Mutational analysis of a nanobody designed against a CdiI immunity protein

The target is a CdiI immunity protein domain-containing protein from an unclassified Frigoribacterium: MVRGFRGFPRRRDANVGEPRRSQAWRDLVDRVLVELNALDPYGLEPGAEDGAPWDEYELEAVPMVRELIVARGITGDRVDAIWTVWFGETLSGRTDPSRFEEFLARLNAMGPWPDERS

The starting binder is a 121-residue nanobody (VHH): EVQLLESGGGEVQPGGSLRLSCAASGFTSDRSASHWYRQAPGKQREWVSTIHFRGITFYASSVKGRFTISRDNAKNTLYLQMSSLRAEDTAVYYCAKSGLSRDEEGVITYWGQGTLVTVKP

Predicted structure:
């Protein structure tokens, strides 16, 4: 059966470890969330008083961060592959093309990226 | 450890209704999204509907207005109410649940075995 993304190499899979990545990793997730919230392809208004919670798109942001770190960037095809796992449709197909390209450019400008081992 | 068990499939006349259920077990996180997908013979699996952990719902255009996704968190059960069924809705319907991996670096999706819905011509 189709499975989602498999786990990263993790020190935390060992015995005692950090329950999550470094602060730099968390900051990068938050930065990607800012960009996803600005794009807001489903009109959920994350963080607005009458909108969805600020972190509504976190399930999508985390794998994008993984790609940014591992590949030192992300392509539109990779963003769409991530999106399709959740929704069966591409993000690019739901988004104005110039906004989608700006989103990609902003993600790719987020370096320097955290080292997986730091 | 996560199990998803669909039920409620069967044969129905055009214009009829069916309610699919998906009982979930083994989940410990409430930060997930639950989905219905379907696959007709010879076609790729098609997303149908999603409900996020905060209850916001999404629908493919082909089913909007005819299908309703819902859940009962106390019973850990996902539902798909289907109405105004058409021949093109004939497919195996899968429930799926997606969440962050234990290390929060990736997404994992668990799939049920599927339940067949046949809309007779």
């Amino acid at each position: 059966m189709v499975r989602g993304f498999r786990g990263f190499p993790r020190r935390r899979d060992a015995n005692v470890g950090e329950p999550r990545r470094s602060q730099a990793w968390r900051d990068l997730v938050d930065r990607v969330l800012v960009e996803l919230n600005a794009l807001d392809p489903y009109g959920l208004e994350p963080g607005a008083e009458d909108g969805a919670p600020w972190d509504e798109y976190e399930l999508e942001a985390v794998p994008m961060v993984r790609e940014l770190i591992v590949a030192r960037g992300i392509t539109g095809d990779r963003v769409d592959a991530i999106w399709t796992v959740w929704f069966g449709e591409t993000l690019s197909g739901r988004t104005d093309p110039s906004r989608f390209e700006e989103f990609l450019a902003r993600l790719n400008a987020m370096g320097p990226w955290p080292d997986e081992r730091s | 450890e996560v199990q998803l068990l669909e039920s409620g499939g069967g044969e129905v006349q055009p214009g009829g209704s069916l309610r699919l259920s998906c009982a979930a077990s083994g989940f410990t996180s409430d930060r997930s999204a639950s989905h219905w997908y379907r696959q007709a013979p010879g076609k790729q699996r098609e997303w149908v509907s999603t409900i996020h952990f905060r209850g916001i719902t999404f629908y493919a255009s082909s089913v909007k207005g005819r299908f309703t996704i819902s859940r009962d968190n106390a019973k850990n059960t996902l539902y798909l109410q289907m109405s105004s069924l058409r021949a093109e809705d004939t497919a195996v319907y899968y429930c799926a649940k997606s969440g962050l991996s234990r290390d929060e670096e990736g997404v994992i999706t668990y799939w049920g075995q599927g339940t067949l819905v046949t809309v007779k011509p």

The target site comprises helical residues W25, E56 to E60, V62, P63, R66 and T84 to F87, with loop residues R10, Y42, L44, A52, P53, D55 and G88. Numbering is sequential along each chain, without an antibody scheme. All structures and effects are computational predictions, and none has been measured in a laboratory. Each design is made from and compared with the baseline, the best design up to that point. The first baseline is the starting nanobody, which has no reliably modelled position on the target.

Design 1 makes S98D and G106L in CDR3, where the original residues have no assignable contacts. The pair is predicted to be deleterious. The binder remains unplaced, so contacts offer no explanation.

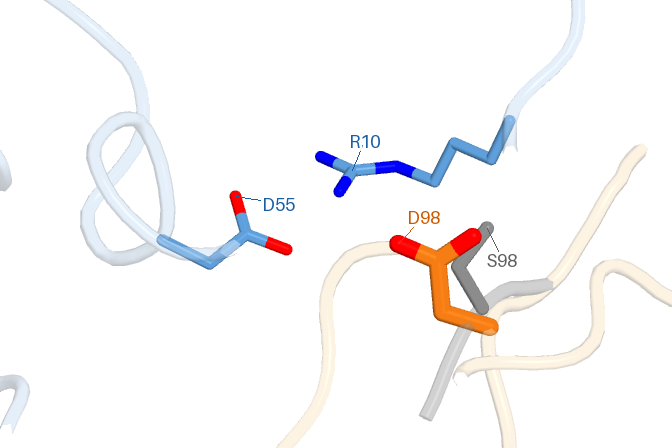
S98D near target R10 and D55, with the old binder overlaid on the new pose, the old side chain gray, the new one orange and target residues blue. In every panel, a dashed line is a polar contact in that particular model; the text goes by what most predictions agree on, which may be fewer bonds.

Design 2 changes two CDR2 residues of unknown contacts, with R54K keeping a positive charge and I56F adding an aromatic ring. The predicted effect is deleterious. No dependable pose emerges, and the effects of the two mutations cannot be separated.

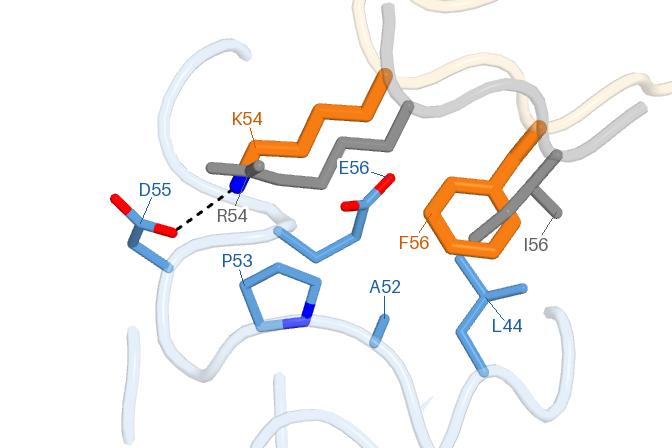
I56F and R54K with target L44, A52, P53, D55 and E56.

Design 3 makes the conservative CDR3 mutation R102K, again without known partners. It is predicted to be neutral, and the pose is still uncertain. The starting sequence stays as the baseline.

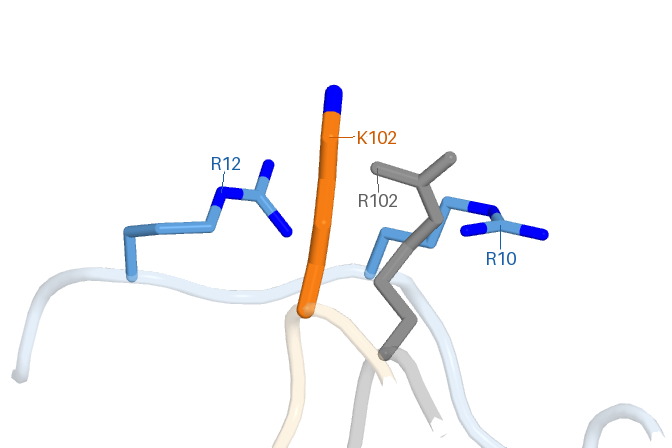
R102K with target R10 and R12.

Design 4, G106H, puts an imidazole side chain on a CDR3 glycine that has no established contacts. This is also predicted to be neutral. The binder's placement remains unresolved, and the mutation is not kept.

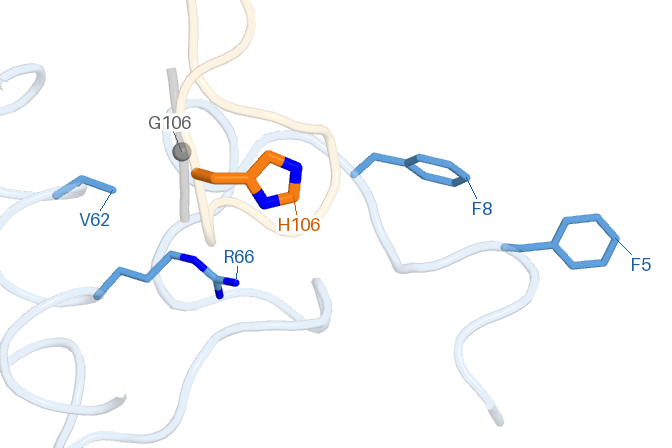
G106H with target F5, F8, V62 and R66.

Design 5 combines H52R in CDR2 with R102S in CDR3, neither original residue having defined partners. The combination is predicted to be strongly beneficial and becomes the baseline. The binder now has a credible pose, in which R52 forms salt bridges with target E56 and E60, hydrogen bonds to the E56 backbone and lies against L59 and F87. Binder S102 only grazes target R21. Arginine plausibly suits this spot because its positive tip meets acidic groups while its long stem covers nonpolar surface. The contacts point to H52R, although R102S may contribute.

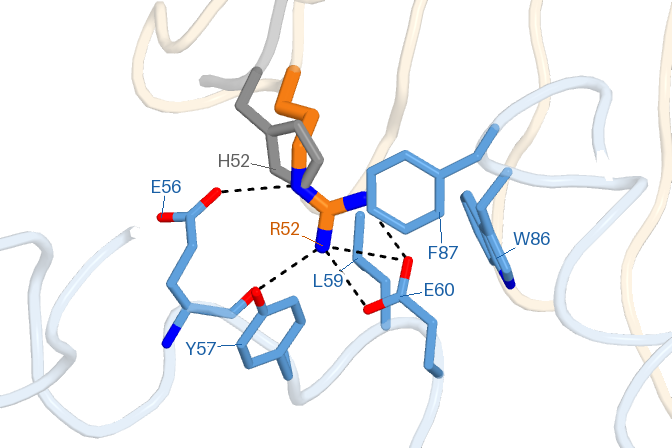
H52R with target E56, Y57, L59, E60, W86 and F87.

Design 6 makes A33I and R52T. In CDR1, A33 rests against target W86, while R52 engages target E56, E60, L59 and F87. The result is predicted to be strongly deleterious, and the defined pose disappears. Threonine lacks the reach and charge of arginine, and isoleucine may crowd W86, so either could be responsible.

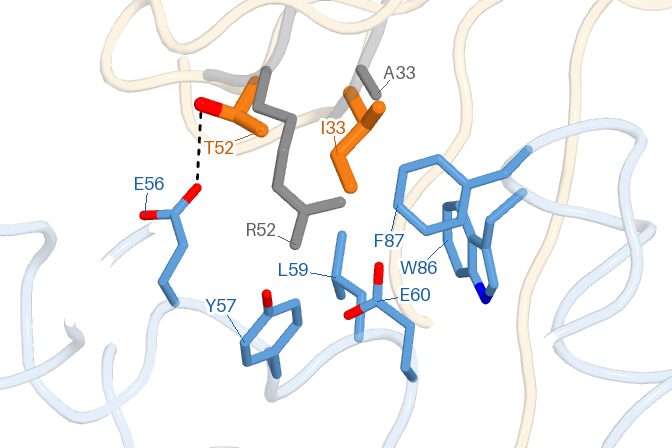
R52T and A33I with target E56, L59, E60, W86 and F87.

Design 7 introduces R31Y in CDR1 and L100I and D103Y in CDR3. Binder R31 forms a salt bridge with target E58, L100 sits on target L59, V62 and W86, and D103 brushes target R20. Together the mutations are predicted to be deleterious. Y31 lies against E58, I100 keeps the leucine's partners, and Y103 has marginal contact with target E18 and R20. Loss of the charge pair or a poorer fit of the β-branched isoleucine could account for the decline.

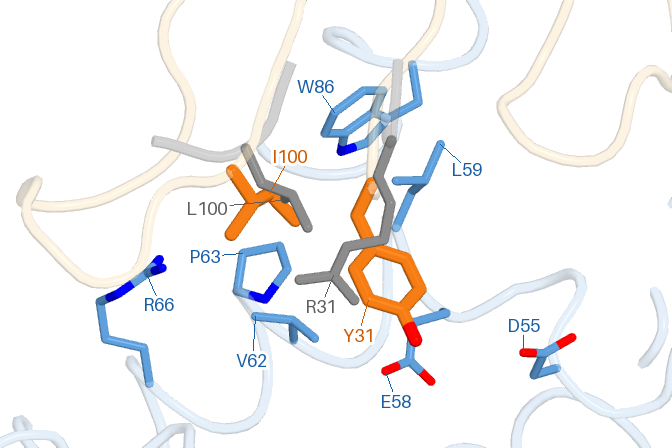
L100I and R31Y with target E58, L59, V62 and W86.

Design 8 makes F53H in CDR2 and D103G and E105D in CDR3. Beforehand, F53 contacts target L59, D103 skims target R20, and E105 forms a salt bridge with that arginine. The set is predicted to be beneficial and is carried forward. H53 stays on L59, G103 has no persistent partner, and D105 rests against target V62. The R20 salt bridge is gone, as is that between binder R54 and target E56, so the contacts do not readily explain the gain.

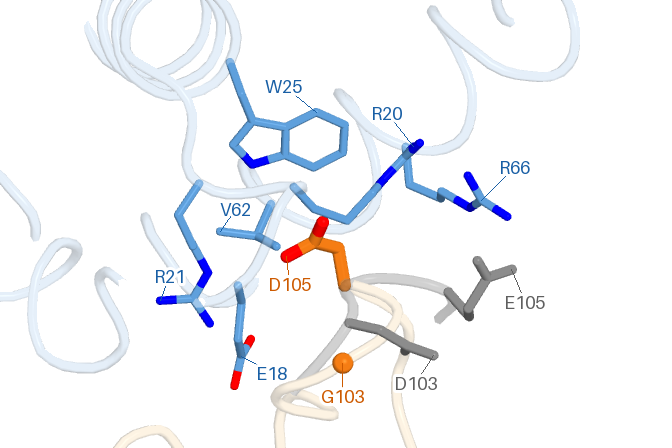
E105D and D103G with target R20, W25, V62 and R66, the old binder overlaid on the new pose.

Design 9 pairs R31G with S98N. In this baseline R31 only lightly contacts target E58, L59, V62 and W86, while S98 sits against W86. The prediction is strongly deleterious. G31 makes no lasting contact, N98 scarcely reaches W86, and the binder moves. Its H35, R52 and H53 lose their packing against target W86, F87 and L59, respectively, while its W47, R54 and Y59 gain contacts with target E89, E56 and R94. Asparagine may fit poorly beside W86, or glycine may loosen CDR1.

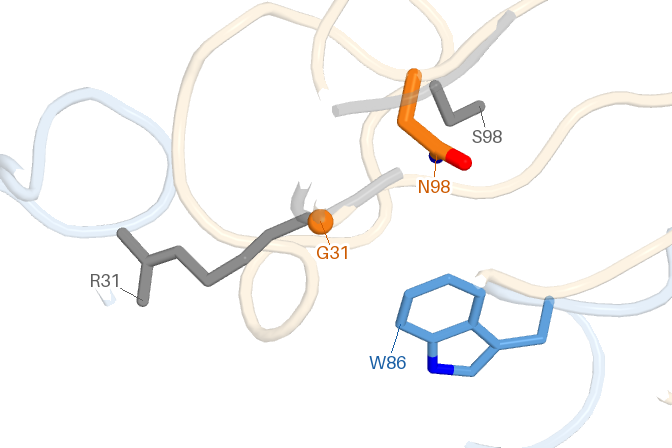
R31G and S98N with target W86, the old binder overlaid on the new pose.

Design 10 makes R52Q alone, replacing the arginine that pairs with target E56 and E60 and covers L59 and F87. It is predicted to be strongly deleterious. Q52 offers only a hydrogen bond to E60, and the pose changes. New polar contacts from binder T50, R54 and G103 to target W86, E56 and R66 do not compensate. This isolates the importance of R52 and suggests that a neutral hydrogen bond donor cannot replace its charge and length.

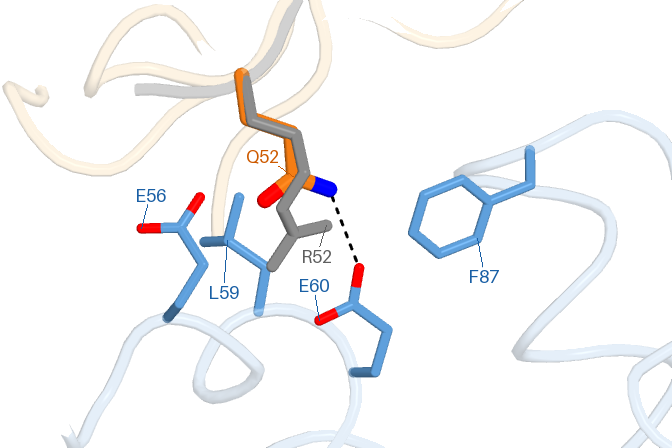
R52Q with target E56, L59, E60 and F87, the old binder overlaid on the new pose.

Design 11 restores two earlier residues through H53F and D105E, where H53 touches target L59 and D105 touches V62. The reversal is predicted to be deleterious. F53 still contacts L59, and E105 lies against target W25 and R66. Because G103 is retained, at least one of H53 and D105 appears useful in its own right, though the contacts do not show why.

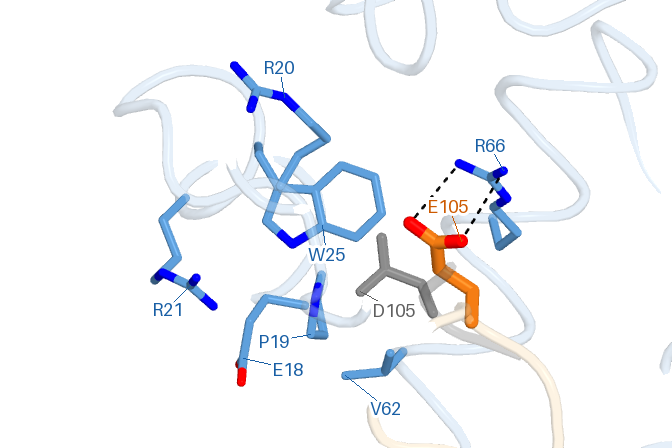
D105E with target R20, W25, V62 and R66.

Design 12, I56P, alters a CDR2 residue that lies against target A52 and E56. A deleterious effect is predicted. P56 retains only E56, and binder R52 and H53 lose their packing against target F87 and L59. Proline offers less side-chain reach and constrains the backbone, which may disturb its neighbors in the loop.

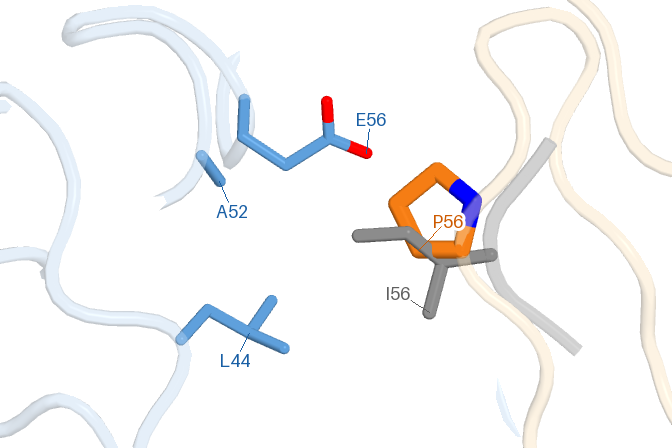
I56P with target L44, A52 and E56.

Design 13 makes S98L, enlarging the serine next to target W86. The mutation is predicted to be strongly deleterious. L98 reaches target V85 as well as W86, but the binder is displaced. Taken with the design containing S98N, this suggests that there is room for only a small side chain, even beside a hydrophobic surface.

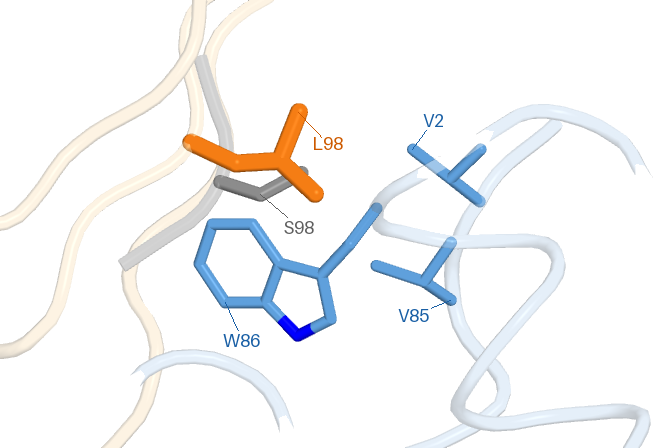
S98L with target V2, V85 and W86.

Design 14, D105I, replaces the aspartate against target V62 with a nonpolar residue. It is predicted to be neutral and is not adopted. I105 contacts target R66 instead, so a negative charge appears dispensable here.

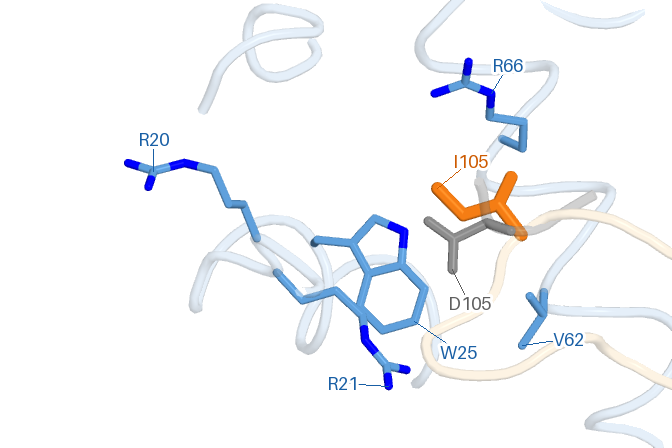
D105I with target R20, R21, W25, V62 and R66.

Design 15 makes I108V, shortening a CDR3 residue with no persistent target contact. The change is predicted to be beneficial and joins the baseline. V108 also has no regular partner, but binder R54 regains its salt bridge with target E56. An indirect effect on loop conformation is possible. The bridge alone is an uncertain explanation, since it also appears in designs 9 and 10.

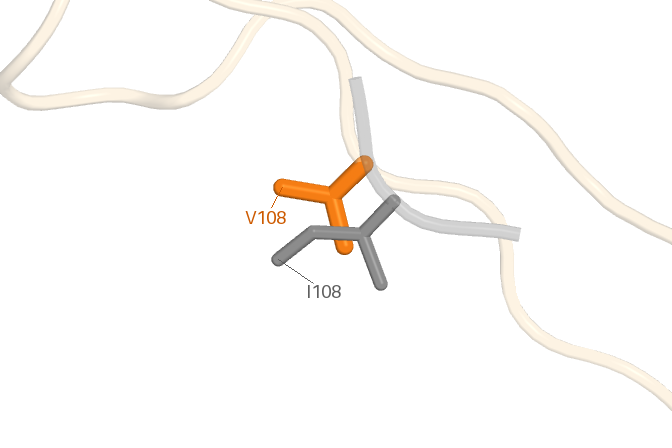
I108V, with no target residue near enough to be drawn.

Design 16 combines R52Y with S102R. R52 holds its usual place at target E56, E60, L59 and F87, and S102 just reaches target R10. The pair is predicted to be strongly deleterious, leaving no reliable pose. Tyrosine cannot form the salt bridges, and an arginine restored in CDR3 apparently does not stand in for the one removed from CDR2.

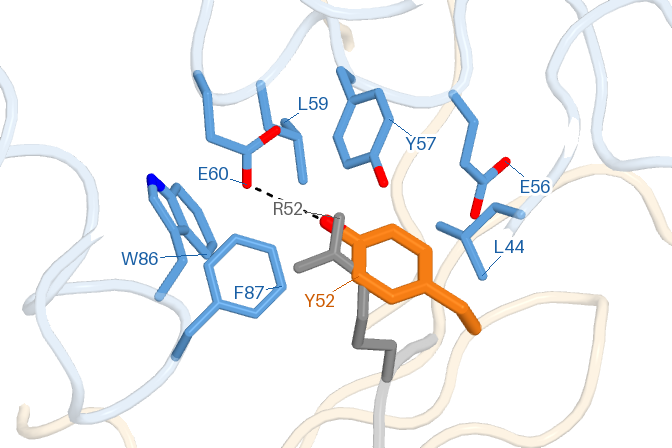
R52Y with target E56, L59, E60, W86 and F87.

Design 17 adds aromatic rings through R31F and G103Y. R31 has glancing contacts with target E58, L59, V62 and W86, and G103 has none that persist. The outcome is predicted to be deleterious. Neither ring finds a stable partner, and the binder shifts. Its H35 loses a hydrogen bond to the target V85 backbone, and H35 and S98 both leave W86. Binder W47 gains target Y42 and E89, and I56 gains A52, but these contacts seem a poor exchange for those around W86.

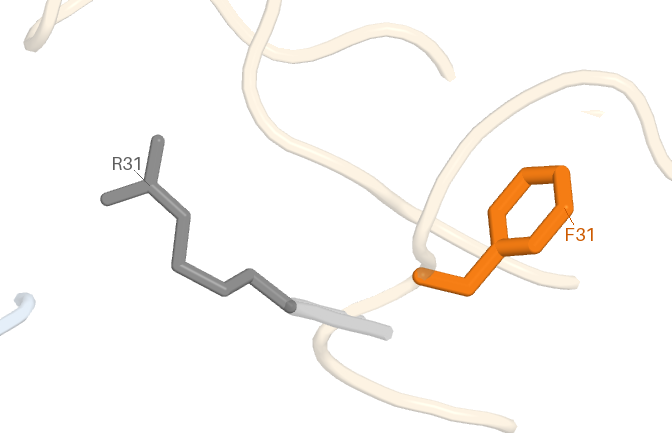
R31F with the old binder overlaid on the new pose and no target residue near enough to be drawn.

Design 18 makes R52N and I56H, replacing the arginine paired with target E56 and E60 and the isoleucine now against target L44 and E56. It is predicted to be strongly deleterious. In an altered pose, both new residues hydrogen bond to E56, and H56 contacts target L44 and A52. As with R52Q, hydrogen bonds seem unable to replace the salt bridges, although I56H may share the cost.

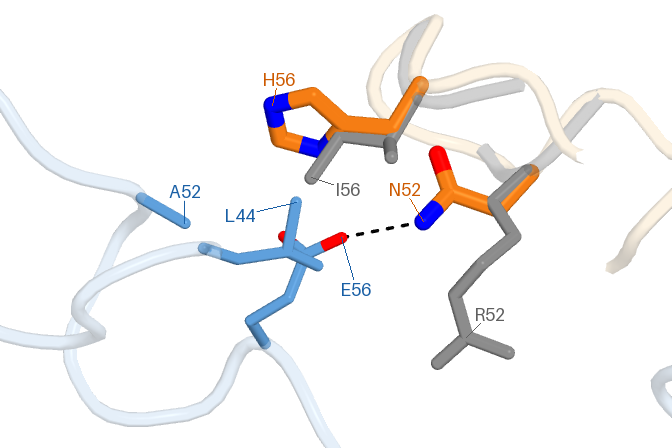
R52N and I56H with target L44, A52 and E56, the old binder overlaid on the new pose.

Design 19 combines R31L, R52W and G103Y. R31 touches the target only lightly, R52 pairs with target E56 and E60, and G103 has no consistent partner. The prediction is strongly deleterious, and the binder can no longer be placed reliably. A bulky, uncharged tryptophan among the glutamates is a likely cause, though it is not tested alone.

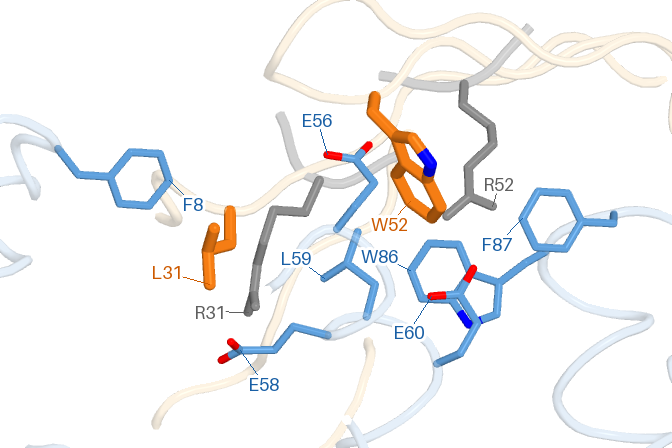
R52W and R31L with target E56, E58, L59, E60, W86 and F87.

The best design overall is design 15, which carries H52R, F53H, R102S, D103G, E105D and I108V. It is predicted to be far better than the starting nanobody, and its interface is modelled with confidence. Its sequence is: EVQLLESGGGEVQPGGSLRLSCAASGFTSDRSASHWYRQAPGKQREWVSTIRHRGITFYASSVKGRFTISRDNAKNTLYLQMSSLRAEDTAVYYCAKSGLSSGEDGVVTYWGQGTLVTVKP

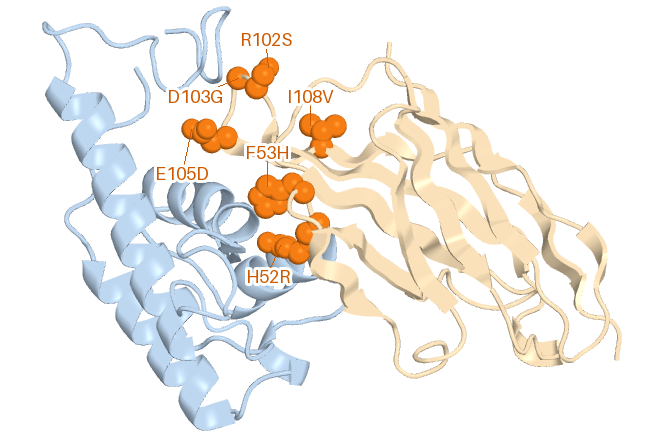
The final complex, with the target pale blue, the binder pale orange and side chains that differ from the start as orange spheres.

The predictions favor a binder that meets the target's acidic patch with positive charge and covers the nonpolar surface beside it. The clearest preference is arginine at binder position 52, pairing with target E56 and E60 while lying across L59 and F87. Every design that replaces it is predicted to be much worse. Binder R54 adds salt bridges to target D55 and E56, and H53 contacts L59. Hydrophobic side chains extend this surface, with binder I56 on target L44, F58 on Y42, L44 and F87, and framework W47 on F87 and G88.

Around target W86, the favored arrangement combines small binder residues, A33 and S98, with H35, which also hydrogen bonds to the target V85 backbone. The aliphatic L100 and V107 of the binder cover W86 and its neighbors L59, V62, P63 and V85. Binder D105 meets target W25 and V62, though isoleucine is tolerated there. The roles of H35, W47, F58 and V107 rest on modelled contacts alone, and the preference for valine at 108 appears indirect. The predictions disfavor uncharged replacements at 52, larger side chains at 98 and proline at 56, and they give no support to adding aromatic bulk at the peripheral positions 31 and 103.